# A minibinder against a Peptostreptococcaceae ABC transporter substrate-binding protein

The surface that the binder covers consists of the target's amino-terminal helix and neighbouring loops and helices, where hydrophobic side chains lie among charged ones. The target is an ABC transporter substrate-binding protein from Peptostreptococcaceae, possibly a single domain of it, and the binder has 92 residues. All structures and outcomes are computed, and experiments might show otherwise.

Target sequence: MNKQSEAKKLIDELEGVEQSVAEKAKKQDKKPKVAILFGGGNNFMLATKSSYLGDLVKTVGAENITDNLTDNVESDYIQFSLEQILKENPDYILRFAHGNIEETKKAFDDSFDKNPAWATLDAVKNGKVIDLDSSIFNVSANIHVKDSINKLGDILYGDK

Starting binder: SLFDEIIDILEKQKDKDPDSLEDVIEKIEDLIEKQEKRPNFRFQRIIQLIINHAQPKFKGNPKEAAKDLIEIIKALQSSSDFKKLDKLDKKS

This is the structural model for those sequences.
Amino acid sequence: MNKQSEAKKLIDELEGVEQSVAEKAKKQDKKPKVAILFGGGNNFMLATKSSYLGDLVKTVGAENITDNLTDNVESDYIQFSLEQILKENPDYILRFAHGNIEETKKAFDDSFDKNPAWATLDAVKNGKVIDLDSSIFNVSANIHVKDSINKLGDILYGDK
Amino acid sequence: SLFDEIIDILEKQKDKDPDSLEDVIEKIEDLIEKQEKRPNFRFQRIIQLIINHAQPKFKGNPKEAAKDLIEIIKALQSSSDFKKLDKLDKKS
Repeated sequence: MNKQSEAKKLIDELEGVEQSVAEKAKKQDKKPKVAILFGGGNNFMLATKSSYLGDLVKTVGAENITDNLTDNVESDYIQFSLEQILKENPDYILRFAHGNIEETKKAFDDSFDKNPAWATLDAVKNGKVIDLDSSIFNVSANIHVKDSINKLGDILYGDK
Repeated sequence: SLFDEIIDILEKQKDKDPDSLEDVIEKIEDLIEKQEKRPNFRFQRIIQLIINHAQPKFKGNPKEAAKDLIEIIKALQSSSDFKKLDKLDKKS
């Protein structure tokens, strides 16, 4: 039978999910500002709009703080100082552990506990430091693409 | 092409144990990540959505599910709708 109709239905389905979440973004008074912390062990970086996770954040209509920190779009991840994050004061901090997941999560927690400056961020005060589930989110697209888009929308735009 | 490589992975796996389907999914993810020129993220998402849609069928009839998936990917390859998704996202 004709598989072109099935392919179109699936393309429309993906676009529908992306649009549905992006419409929730338009109902917000302001675009949420997001910092995406990318960790592998004790090495923390910020994911830019050039990374997959950064592309997801843009797709759902949120602002990535790295847009204010660099014009260089060649790098998926950049080094940062805590002072730079403090100045941007993101609404959300999304933490993603890539490789050595338990060790990386502990390193995130230890860093946040050790330096009281983290506690001055609105994201920390408001309980908006979220660990992204590595079974759904990744550094590239995986089979959980709809779930990742919907979950990100729930994180950023969920009703209270 | 990337489509031809995905089809080749699926062709090699359609007669195998259904438990090996997760290996196919990982091979396709690895294939996409290893491209010298990274495919457009929307292209990546639509390929993964198609595979996810077919995944439940593999438990029932893996040969027929793999055949259907290959046909859908071939239809996508020739589709004008896909050409809209295949455009490079702006990076600059």

Initially, the binder's helix 3 lies across the target's Leu10, Ile11 and Leu14, reaching Tyr52 and the Ala141–Ile143 loop. Its helix 4 covers target residues from Lys3 to Ile11. Each trial modifies the best design so far and is compared with it.

## The target's first helix and the binder's helices 3 to 5

If the binder undergoes p.Ile46Trp + p.Asp81Val + p.Leu85Lys, its complex is predicted to form less readily. Binder Trp46 rests on the target's Ile11, as isoleucine does, while Val81 loses the aspartate's faint contact with target Lys8 and Ile11. Position 85 makes no lasting contact either way. The indole may be too bulky, but its effect is not isolated.

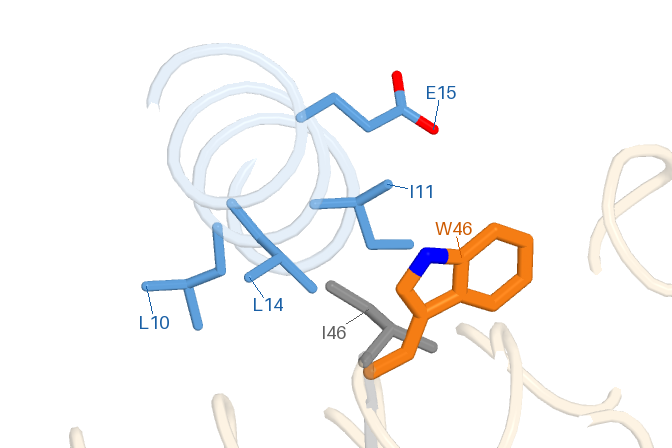
The binder's p.Ile46Trp beside target Leu10, Ile11, Leu14 and Glu15, with the old side chain gray, the new one orange and target residues blue. Dashes in these pictures mark polar contacts in a single prediction; the discussion ignores those that don't recur across predictions.

Predicted binding after p.Phe41Leu + p.Ala75Pro + p.Leu76Phe is sharply reduced, and no reliable complex emerges. Originally, binder Phe41 lies against the target's Ser51, Tyr52 and Asp55, Ala75 against its Lys3 and Gln4, and Leu76 against its Ala7 and Ile11. Proline could disrupt helix 4, although either other replacement may contribute.

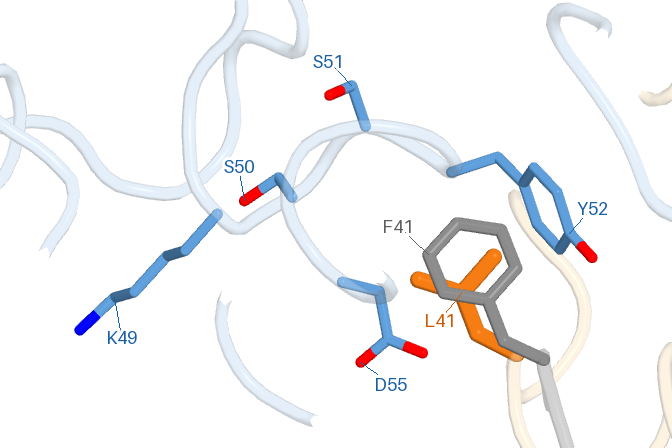
The binder's p.Phe41Leu with target Ser50, Ser51, Tyr52 and Asp55.

The modelled affinity of p.Gln44Tyr + p.Ile46Val + p.Ile72Asn comes out far behind, with no dependable placement on the target. In the starting binder, Gln44 hydrogen-bonds to the backbone of target Ala141, Ile46 meets target Ile11, and Ile72 covers target Glu6 and Ala7. Asparagine, polar and a poor helix former, plausibly suits that last site badly.

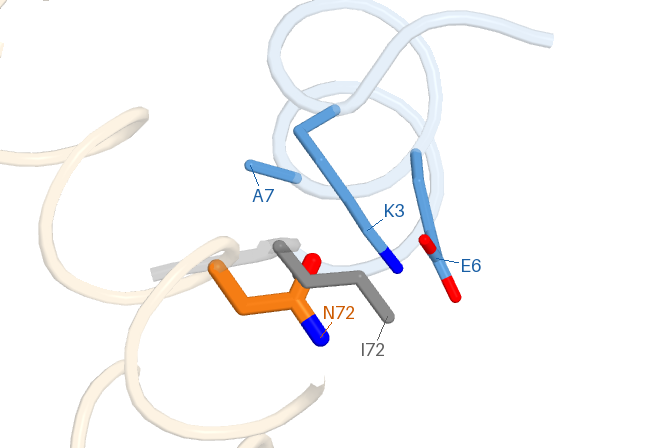
The binder's p.Ile72Asn with target Lys3, Glu6 and Ala7.

All told, the p.Phe82Tyr + p.Leu85Ile + p.Lys91Val variant is predicted to bind about as well as the starting design, which is retained. Binder Phe82 only grazes target Ile11, and none of the new side chains engages the target steadily. Binder Gln44 loses its hydrogen bond at no evident cost.

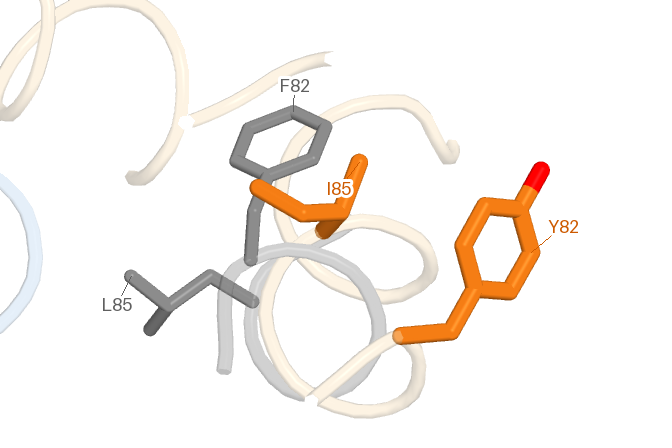
The binder's p.Phe82Tyr + p.Leu85Ile, with the old binder laid onto the new pose and no target residue near enough to draw.

## The amino-terminal edge and the hydrophobic centre

With p.Ala75Gly, the complex is expected to form more readily, and this variant becomes the best design so far. Binder Ala75 sits against target Lys3 and Gln4, which glycine merely brushes, and binder Ile50 leaves target Leu10. The contacts do not explain the gain. Glycine usually destabilizes helices, but removing the methyl group may ease a tight fit.

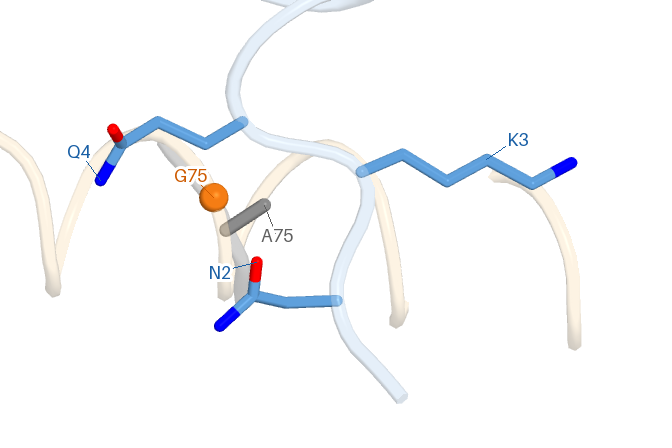
The binder's p.Ala75Gly with target Asn2, Lys3 and Gln4.

Binding after p.Leu49Arg + p.Asn52Ser + p.Ser78Pro is reduced in the prediction. Binder Arg49 keeps the leucine's contacts with target Leu10, Leu14 and Lys146 and pairs with Glu13, but brings positive charge close to Lys146. Binder Ser52 meets target Ile143 more fully than asparagine does, while Pro78 forfeits the serine's hydrogen bonding to target Gln4. Repulsion and lost hydrogen bonding may outweigh the new salt bridge.

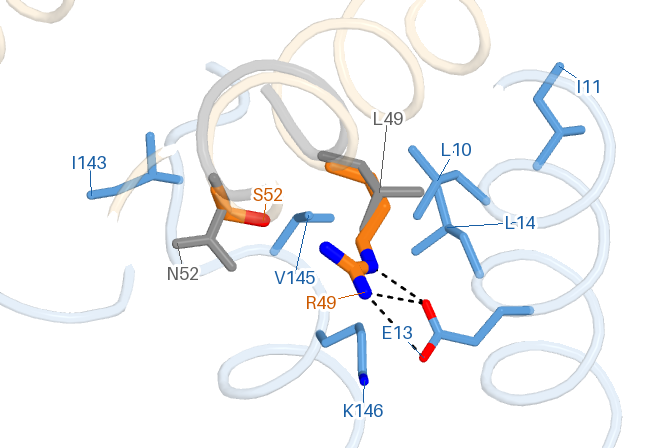
The binder's p.Leu49Arg + p.Asn52Ser with target Leu10, Glu13, Leu14, Ile143 and Lys146.

For p.Asn52Gln + p.Leu76Gln + p.Lys90Ile, computed affinity falls far behind, and the binder finds no convincing pose. Beforehand, binder Asn52 skims target Ile143, Leu76 rests on target Ala7, and Lys90 touches target Ser50 and pairs with target Asp76. Making a hydrophobic contact polar and removing a paired charge could both be costly.

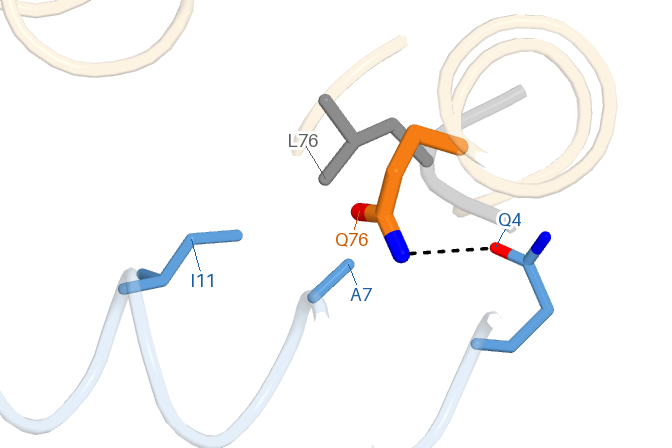
The binder's p.Leu76Gln with target Gln4, Ala7 and Ile11.

Overall, p.Leu31Val + p.Leu49Val + p.Asp81Glu is predicted to bind more strongly, and all three replacements are carried forward. Binder Val49 preserves the contacts with target Leu10, Leu14 and Lys146 using a smaller side chain. Binder Glu81, longer than aspartate, reaches target Lys8 to form a salt bridge, while position 31 stays off the interface. The bridge is a plausible, though unseparated, source of the gain.

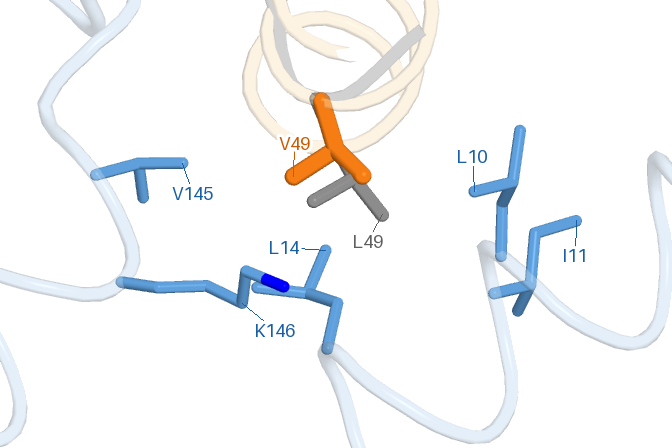
The binder's p.Leu49Val with target Leu10, Leu14, Val145 and Lys146.

## The target's flanking loops

If the binder takes p.Arg42Lys + p.Gln48Phe + p.Phe82Tyr, its complex is predicted to form about as readily, and the variant is not kept. Binder Lys42 pairs with target Glu15 and Glu18, where arginine pairs only with Glu15. Binder Phe48 still covers target Ala141, Asn142 and Ile143, without the glutamine's hydrogen bonds to their backbone. Binder Tyr82 gives up the packing that Phe82 now makes on target Lys8 and Ile11, so gains and losses may cancel.

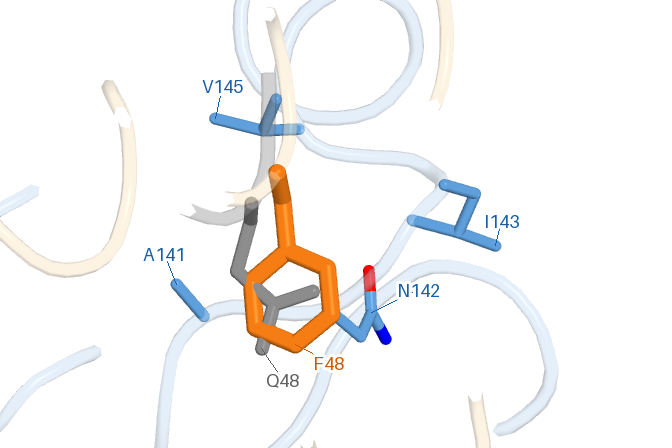
The binder's p.Gln48Phe with target Ala141, Asn142, Ile143 and Val145.

Modelled binding after p.Arg38Leu + p.Gln48Lys + p.Glu81Phe is greatly reduced. Binder Leu38 loses the arginine's salt bridge to target Asp76 and hydrogen bond to the Ser50 backbone. Binder Lys48 keeps a hydrogen bond to target Ala141 but not Ile143, and Phe81 trades the bridge to target Lys8 for packing on Ile11. That packing apparently cannot offset the polar losses.

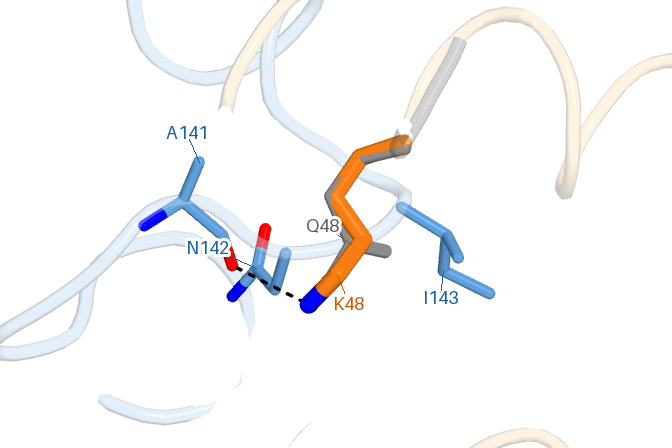
The binder's p.Gln48Lys with target Ala141, Asn142 and Ile143.

The predicted affinity of p.Glu29Gln comes out behind. In binder helix 2, Glu29 only just reaches target Ala141, and glutamine lightly touches Asn142 as well. Elsewhere some contacts form, while binder Leu76 and Phe82 lose packing on the target's first helix. The local contacts offer little explanation, although the negative charge may matter indirectly.

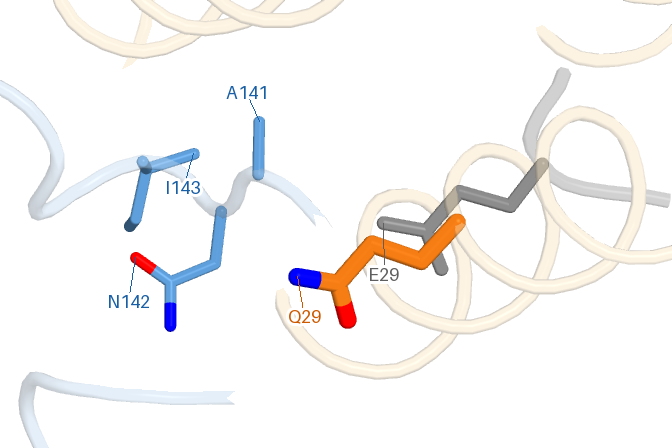
The binder's p.Glu29Gln with target Ala141, Asn142 and Ile143.

Taken together, p.Arg38Phe + p.Ile51Leu + p.Asp68Ser is expected to bind far more weakly. Binder Phe38 makes none of the arginine's contacts, Leu51 loses a slight touch on target Ile143, and Ser68 reduces the salt bridge with target Lys3 to a hydrogen bond. Both hydrophobic replacements of Arg38 thus accompany large losses, which suggests that its polar contacts matter, though neither is tested alone.

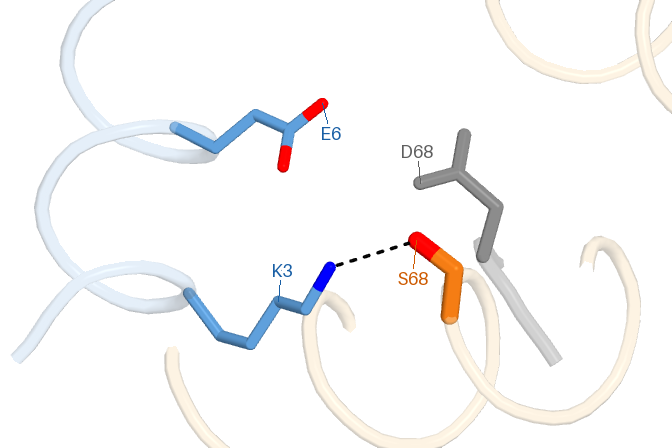
The binder's p.Asp68Ser with target Lys3 and Glu6.

## Packing and charge along the target's first helix

Given p.His53Phe + p.Ile72Val + p.Glu81Arg, the complex is predicted to form much less readily. Binder Phe53 adds target Glu6 to the histidine's contact with Leu10, while the shorter Val72 keeps target Lys3 and Ala7 but loses Glu6. Binder Arg81 abandons target Lys8 for Asp12 and Glu15. Those new salt bridges do not rescue the variant, and the loss cannot be assigned to one replacement.

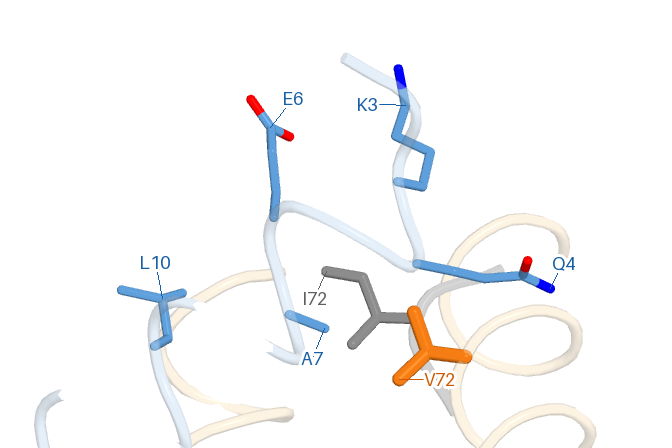
The binder's p.Ile72Val with target Lys3, Glu6, Ala7 and Leu10.

Predicted binding after p.Ile46Val is essentially unchanged, and isoleucine is retained. Binder Val46 still lies against target Ile11, so the extra carbon seems dispensable. This points to p.Gln44Tyr or p.Ile72Asn as the likelier cause of the earlier loss involving Val46, although the background has since changed.

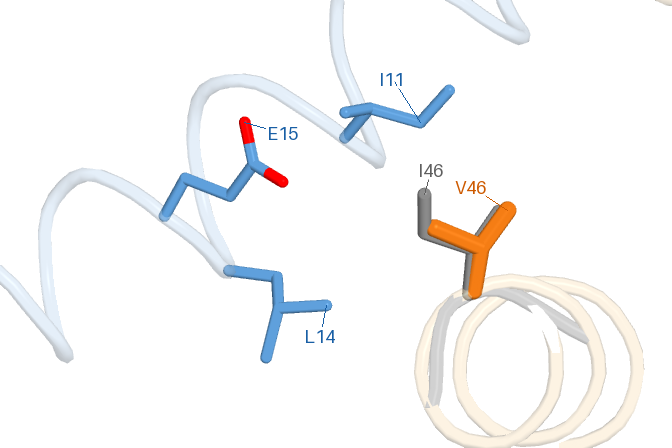
The binder's p.Ile46Val with target Ile11, Leu14 and Glu15.

In computed affinity, p.Glu29Met + p.Phe41Thr + p.Ile72Phe trails the best design so far. Binder Met29 settles on target Ala141, and Phe72 extends the isoleucine's contacts to target Leu10. Binder Thr41 keeps target Tyr52 and gains a hydrogen bond to Asp55, but releases Ser50 and Ser51, and binder Arg38 also loses its hydrogen bond to Ser50. Thinner coverage of this loop may contribute, as may the lost charge at position 29.

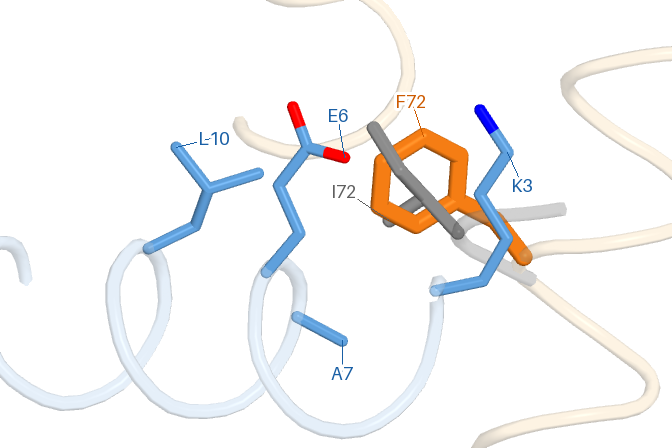
The binder's p.Ile72Phe with target Lys3, Glu6, Ala7 and Leu10.

On balance, p.Arg42Lys + p.Gln48Phe + p.Lys84Arg is predicted to bind more strongly and is adopted. Binder Lys42 again pairs with target Glu15 and Glu18, and Phe48 covers the Ala141–Ile143 loop without the glutamine's hydrogen bonds. Binder Arg84 forms a salt bridge with target Glu15, where lysine has no lasting contact. Since the first two replacements come out even alongside p.Phe82Tyr, the difference probably lies in gaining Arg84, keeping Phe82, or both.

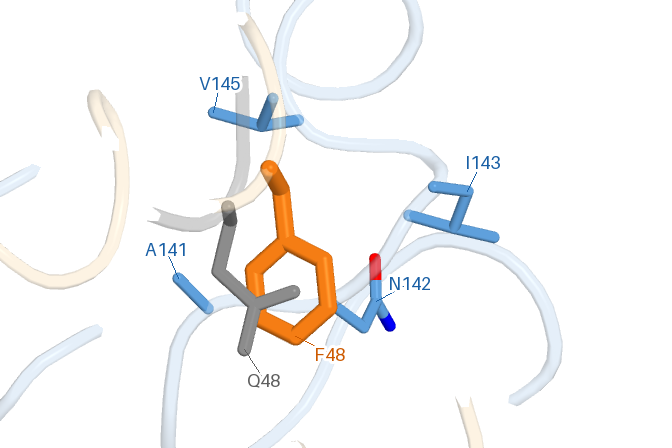
The binder's p.Gln48Phe with target Ala141, Asn142, Ile143 and Val145.

## The interface as a whole

The best design overall carries p.Leu31Val + p.Arg42Lys + p.Gln48Phe + p.Leu49Val + p.Ala75Gly + p.Asp81Glu + p.Lys84Arg. Its interface is modelled with confidence, and its predicted binding is far stronger than the starting binder's.

Final binder: SLFDEIIDILEKQKDKDPDSLEDVIEKIEDVIEKQEKRPNFKFQRIIFVIINHAQPKFKGNPKEAAKDLIEIIKGLQSSSEFKRLDKLDKKS

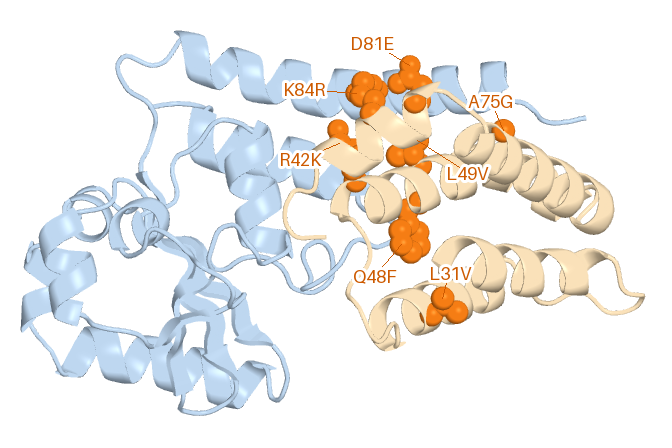
The whole final complex, with the target pale blue, the binder pale orange and side chains that differ from the start as orange spheres.

The predictions favor moderately sized aliphatic side chains at binder positions 46, 49, 72 and 76, covering the target's Ala7, Leu10, Ile11 and Leu14. Valine suffices at 46 and is accommodated at 49, while isoleucine remains the choice at 72. Phenylalanine fits at binder position 41, against target Tyr52, and at 48, against the Ala141–Ile143 loop. At binder position 75, glycine is preferred to alanine.

Around this centre, the predictions favor complementary charge. The binder's Lys42, Arg45 and Arg84 meet the acidic group of target Glu15, Glu18 and Asp55, its Arg38 meets target Asp76, and its Asp68 meets target Lys3. Glutamate is also favored at binder positions 29 and 81, although the final model shows Glu81 against target Ile11 rather than paired with Lys8.

Most warnings come from combined replacements and are correspondingly tentative. The predictions disfavor hydrophobic residues at binder position 38, tryptophan at 46, positive charge at 49 near target Lys146, polar residues at 72 or 76, and proline in helix 4.